The target, a carrier domain-containing protein from Gammaproteobacteria: MVNREIVMDYILSCLQDLVKNGVEIKPDSDLVNDLGLESIKVMDLLMMLEDRFDISIPINILLDVKTPAQLMETLLPWLENN

The starting antibody Fv: VH: QVQLVQSGAEVKKPGASVKVSCRASGYTFTDFRMHWVRQAPGQGLEWMGWSKPKNGATNYTQKFQGRVTLTTDTSINTAYMELSRLRPDDTAVYYCARELIPYDDSKSDAPWGQGTLVTVSS VL: QSVLTQPPSASGSPGQSVTISCTGTSNDTRRYIPFSWYQHHPGKAPKLMIYETSYRASGVPDRFSGSKSGNTASLTVSGLQAEDEADYYCNSRPPSRNQVFGGGTKLTVL

Predicted complex (target, then binder):
Amino acid sequence: MVNREIVMDYILSCLQDLVKNGVEIKPDSDLVNDLGLESIKVMDLLMMLEDRFDISIPINILLDVKTPAQLMETLLPWLENN
Amino acid sequence: QVQLVQSGAEVKKPGASVKVSCRASGYTFTDFRMHWVRQAPGQGLEWMGWSKPKNGATNYTQKFQGRVTLTTDTSINTAYMELSRLRPDDTAVYYCARELIPYDDSKSDAPWGQGTLVTVSS
Amino acid sequence: QSVLTQPPSASGSPGQSVTISCTGTSNDTRRYIPFSWYQHHPGKAPKLMIYETSYRASGVPDRFSGSKSGNTASLTVSGLQAEDEADYYCNSRPPSRNQVFGGGTKLTVL
């Protein structure tokens, strides 16, 4: 069974590398409105996750993702089927 | 029970090649990369590379690029490490180690083979 | 060349605690670098003790713990026992899945 805590910890850690210093990052933070991520930074995040988890993620499944928690939930089926 | 069983010790002359086998059982062989690590006498562990049984992909450390070849045979669940142009300082115990998938509790084991001593001497 | 630095030796008396450090000197500037710790008794295969910096592998007693601060990982062994005498290696998994091992620490139980 996929360990949700490990997956969330990695997502938040990747965001620490992409977001300006001093911005608080929580599972319910809005990636754009709270964290200020531009589309190029979102693509960087995706590449980090694909590399870390050895998966290929179609960008279209991320269209409705606004928070780290939603991102984790969206990734879970791909990690379970990897 | 997950097991990795390696081939026996080898004695080689400088300039020769060696091919060490690692037979896997107790898990789905194609779901995991296989790593290879060596330990020369009096030295620490040194990562050499990995192979991916599902598609044949490999990744080698720069030190071994051009001398190491990692392959797999999925019909017999076996990984191979071949090292060419052997030198006396390639004398080491060579280990296979299955990939750890740390985000999956059922795949977070990290089994290692028992090791294969390769001795290179003139 | 190794990019993870460990002290070559550590020691403690039975029942005490010892901490072994592992400091990254790599080009990898990312904040999240997962660390693993392996116990190696001579003549046996290495054994995974800690993965993802702080998670104990199956069957590892809770007296083994891992932590990280910045690019330095720590393995702490409390309640030292004679069987804990071994070599300990840290290992790093950068995003490219290349593995990096530290130079190893020989733990002696006095």

The site spans the target's N-terminus, helical stretches E5–D17 and M47–F53, and D54, L79 and N82. Antibody residues carry H: (heavy) or L: (light), target residues have no prefix, and each chain is numbered sequentially. All structures and effects come from computation, not experiment.

Problem. H:P102 grazes I6 and R52. H:Y103 packs against F53 and L79 and hydrogen-bonds to N82 and the backbones of N3 and F53. Would H:P102Q + H:Y103L be a gain or a loss for binding?

Solution. A large predicted loss. No reliable pose emerges, so contacts cannot explain it, though leucine lacks tyrosine's ring and hydroxyl.

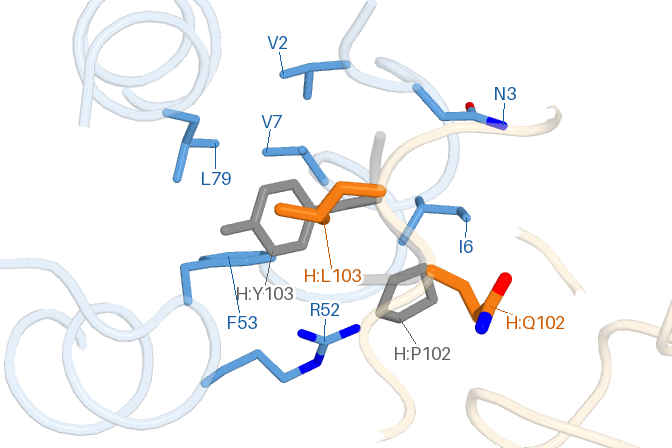
H:P102Q + H:Y103L near N3, I6, R52, F53 and L79, with old side chains gray, new ones orange and target residues blue. Throughout, dashed lines are the polar contacts of just the one model drawn; the text goes by what most predictions agree on, which may be fewer bonds.

Problem. The backbone of L:R31 hydrogen-bonds to D17. What would you expect from H:Y103L + L:R31L?

Solution. Expect much weaker binding, again without a trustworthy pose. Suspicion falls on the recurring H:Y103L, although neither design isolates it.

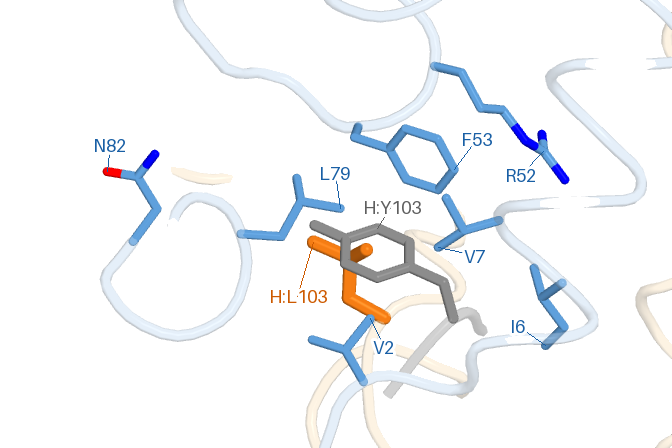
H:Y103L beside F53, L79 and N82.

Problem. L:R31P alone changes that same CDR-L1 neighbor of D17. Is it better, worse or the same as the parent sequence?

Solution. Better, by prediction, and it joins the parent sequence. Proline rests against Q16 and D17, while L:Y32 gains packing with D17 and M48, and L:Y55 with E5. Its rigid ring may hold the loop in a shape that suits the helix.

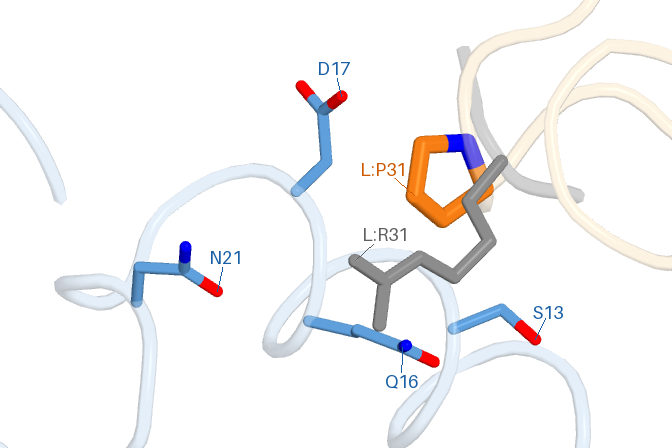
L:R31P beside Q16 and D17.

Problem. H:Y103 now also touches V2, and the backbone of L:S96 bonds to D51. Is H:Y103L + L:S96F worth synthesizing for tighter binding?

Solution. No, it is predicted to bind worse. Leucine still meets N3, F53 and L79 but loses the hydrogen bonds to F53 and N82. Phenylalanine reaches C14, D17, L18, D44 and M48, yet the antibody shifts, and H:D104 and H:D105 lose their bonds to the N-terminus. These losses seem to outweigh the new contacts.

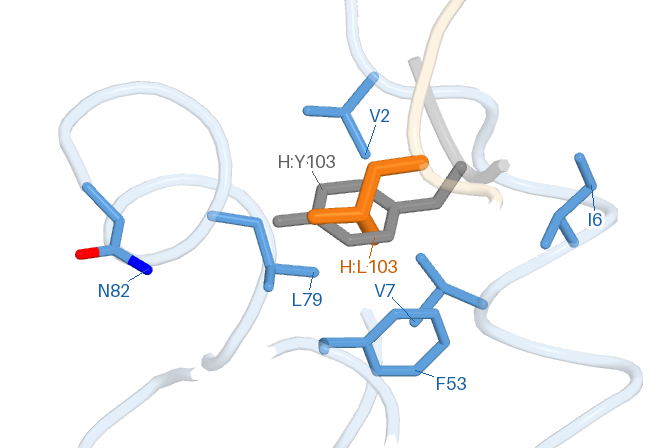
H:Y103L among V2, F53, L79 and N82.

Problem. L:Y55, in CDR-L2, lies against E5 and I6 and hydrogen-bonds to D9. Would H:Y103I + L:Y55W be a gain or a loss?

Solution. A large computed loss, with no dependable pose to interpret. Both mutations remove a hydroxyl and change shape, so either could be responsible.

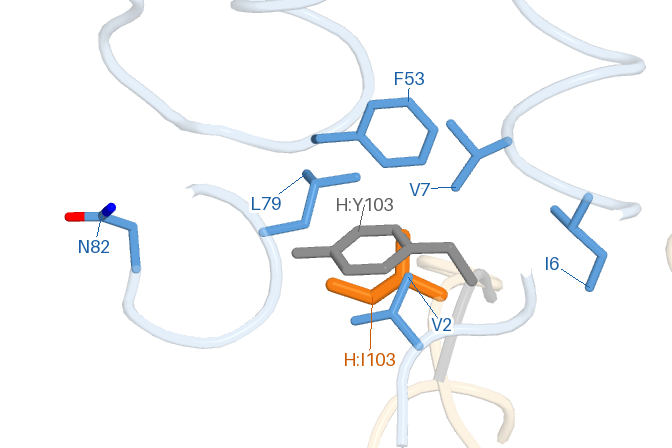
H:Y103I near F53, L79 and N82.

Problem. L:R97, in CDR-L3, hydrogen-bonds to the backbones of D51 and R52. What would you expect from L:Y55L + L:R97L?

Solution. Expect far weaker binding. The pose moves, L:L55 only brushes I6, and L:L97 makes no lasting contact. Leucine side chains cannot hydrogen-bond, which plausibly hurts at both positions.

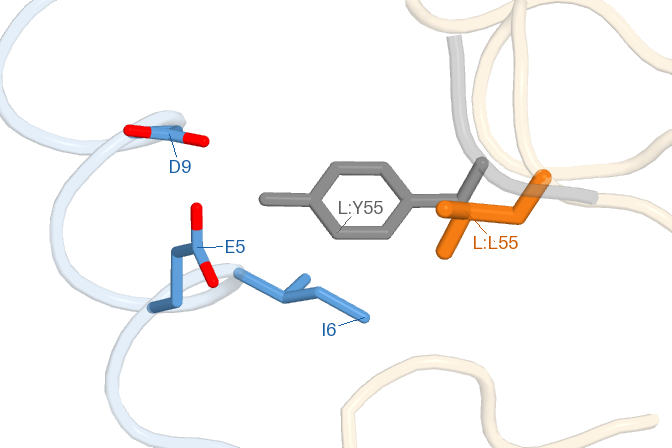
L:Y55L beside E5, I6 and D9.

Problem. L:Y32 nestles among Y10, S13, C14, D17 and M48, while L:P95 skims D51. Is L:Y32F + L:P95G better, worse or the same?

Solution. Worse, as modelled. Both positions keep their contacts, though L:Y55 loses its packing with E5. The missing hydroxyl or a floppier, glycine-containing loop could matter, but the contacts do not settle it.

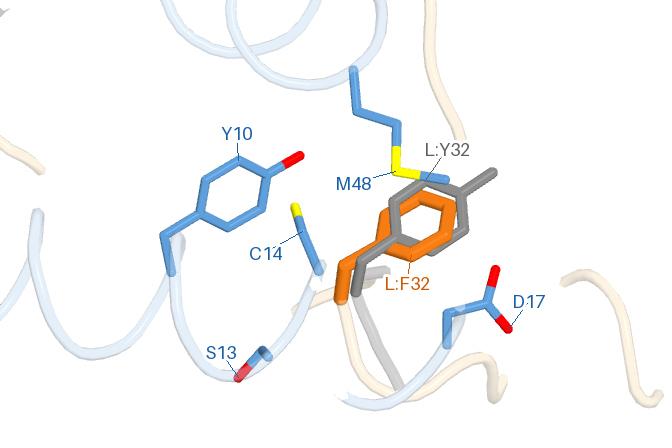
L:Y32F among Y10, S13, C14, D17 and M48.

Problem. H:P102 sits lightly by I6 and R52, and L:Y55 engages E5, I6 and D9. Is H:P102V + L:Y55K worth synthesizing?

Solution. No, predicted binding is far worse. Lysine might seem suited to these acidic neighbors, but no credible pose results. Losing either aromatic packing or proline's restraint on CDR-H3 may be the cause.

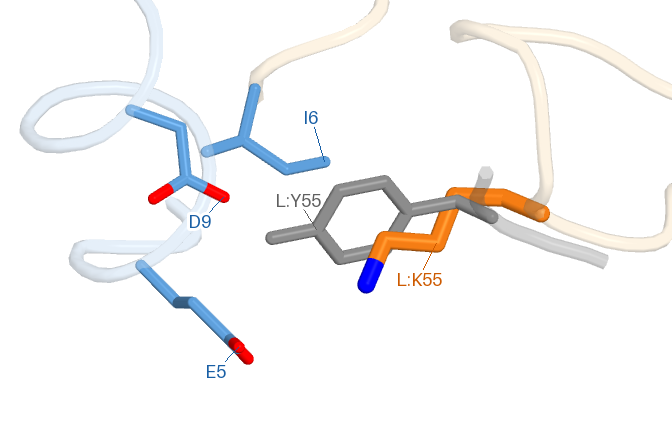
L:Y55K near E5, I6 and D9.

Problem. L:P95 scarcely reaches D51, which L:S96 bonds through its backbone. Would L:P95R + L:S96N be a gain or a loss?

Solution. A predicted gain, and both enter the parent sequence. Their contacts are unchanged, but L:R97 now packs against R52. The loop may settle better, or added positive charge near D51 may help. Neither mutation can be credited alone.

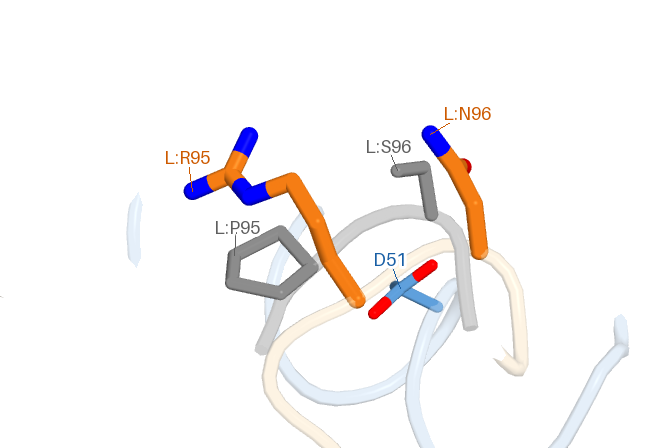
L:P95R + L:S96N beside D51.

Problem. H:R33, in CDR-H1, forms a salt bridge with D54, and H:S106 grazes M1. What would you expect from H:R33V + H:S106T?

Solution. Expect much weaker binding. Threonine still grazes M1, but valine loses D54, and L:R97 lets go of D51 and R52. The missing charge pair is the likelier cause.

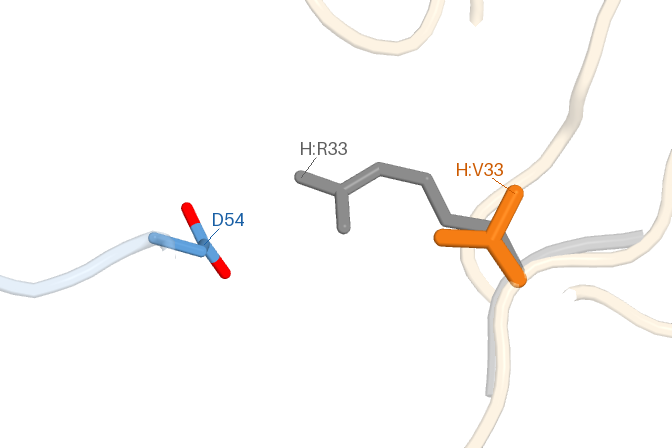
H:R33V beside D54.

Problem. L:R30 forms a salt bridge with D17, and L:Y32 touches Y10, C14, D17 and M48. Is L:R30N + L:Y32W better, worse or the same?

Solution. Far worse, by prediction. Asparagine finds no stable partner, tryptophan meets S13, C14 and M48, and L:P31 slips off D17. Releasing D17 at all these positions probably drives the decline.

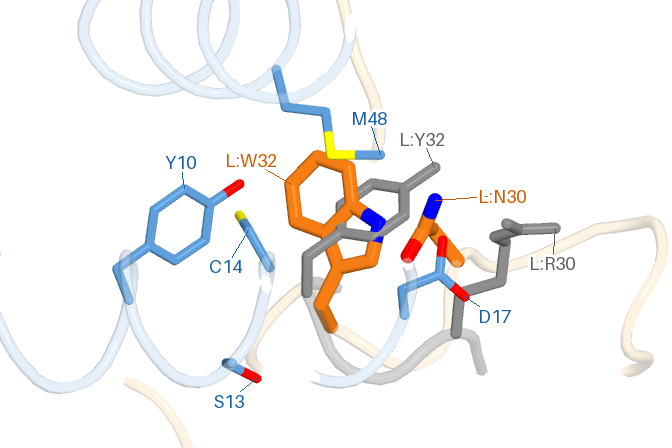
L:R30N + L:Y32W near Y10, S13, C14, D17 and M48.

Problem. H:R33 pairs with D54, and L:R30 with D17. Is H:R33K + L:R30L worth synthesizing?

Solution. No, it is expected to bind far worse. Lysine keeps the D54 bridge, but leucine and L:P31 lose D17, and L:R97 loses its bonds to the target backbone. This again suggests that L:R30 matters, though lysine may also be an imperfect substitute.

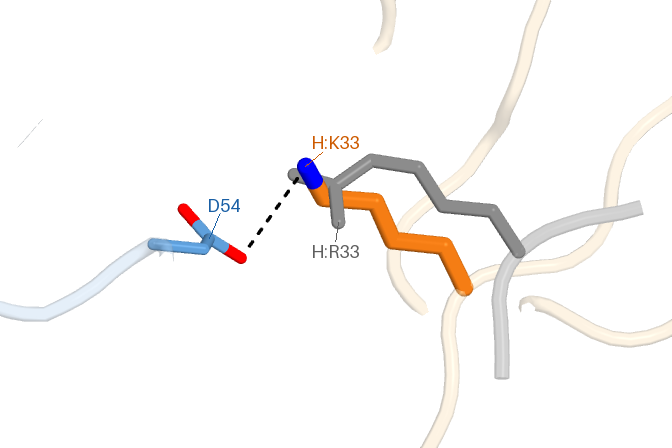
H:R33K beside D54.

Problem. L:S54 has no consistent target contact, and L:R93 just brushes R52. Would L:S54K + L:R93Q be a gain or a loss?

Solution. A computed gain, and both join the parent sequence. Lysine forms a salt bridge with D9, and glutamine hydrogen-bonds to R52. Adding a positive charge beside an acid and removing one beside an arginine could each contribute.

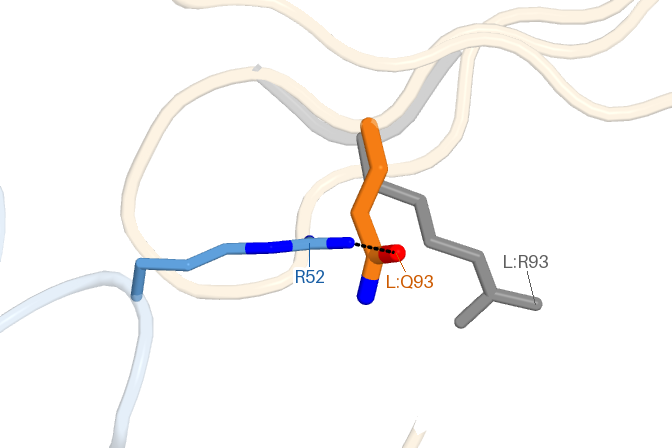
L:R93Q beside R52.

Problem. H:D105 bonds backbone to backbone with M1, and both packs against and hydrogen-bonds to N3. What would you expect from H:D105G?

Solution. Expect weaker binding. Glycine keeps the M1 bond but loses N3, and L:R97 loses its bond to D51. The aspartate side chain apparently helps secure the N-terminus, and glycine may also loosen the loop.

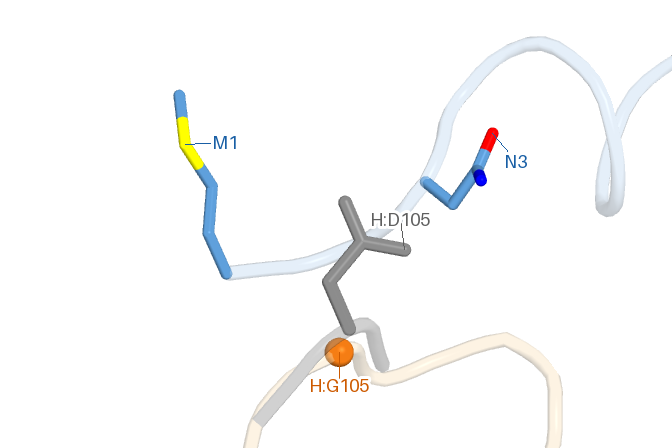
H:D105G near M1 and N3.

Problem. L:R95 now rests against D51. Is L:R95K better, worse or the same?

Solution. About the same, as predicted, so the parent sequence stays. Lysine touches D51 only lightly but keeps the positive charge, suggesting that close packing here matters little.

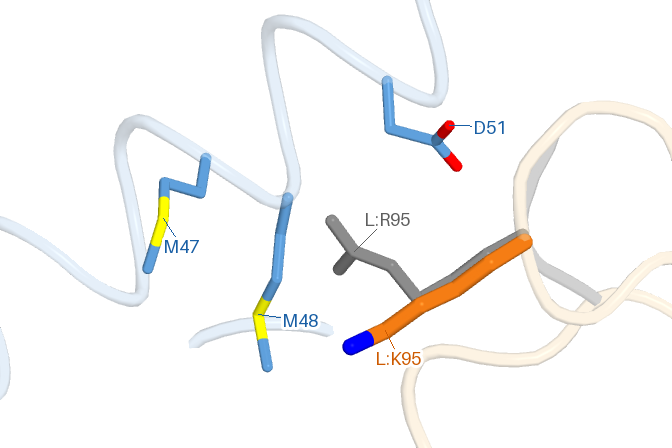
L:R95K near M47, M48 and D51.

The best design, predicted to bind far better than the start, carries L:R31P + L:S54K + L:R93Q + L:P95R + L:S96N: VH: QVQLVQSGAEVKKPGASVKVSCRASGYTFTDFRMHWVRQAPGQGLEWMGWSKPKNGATNYTQKFQGRVTLTTDTSINTAYMELSRLRPDDTAVYYCARELIPYDDSKSDAPWGQGTLVTVSS VL: QSVLTQPPSASGSPGQSVTISCTGTSNDTRPYIPFSWYQHHPGKAPKLMIYETKYRASGVPDRFSGSKSGNTASLTVSGLQAEDEADYYCNSQPRNRNQVFGGGTKLTVL

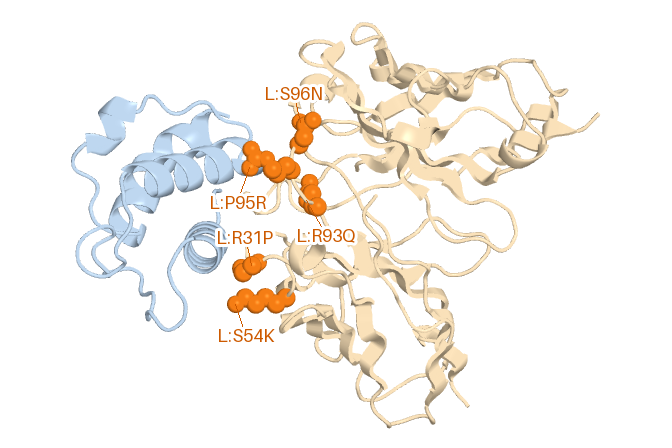
The final complex, with the target pale blue, the antibody pale orange and mutated side chains as orange spheres.

The predictions favor positive side chains facing this target's acids: H:R33 and H:K52 at D54, L:R30 at D17, L:K54 at D9, and arginine or lysine at L:95 near D51. Around R52 they favor acidic L:E52 and neutral, polar L:Q93, with L:R97 bonding to the backbone. Tyrosines H:Y103, L:Y32 and L:Y55 supply packing and hydrogen bonds, L:P31 fits against Q16 and D17, and H:D104 and H:D105 hold the N-terminus. Although most evidence comes from paired mutations, the predictions argue against replacing those tyrosines or H:P102, trading the arginines at H:33, L:30 or L:97 for uncharged residues, or stripping H:D105 of its side chain.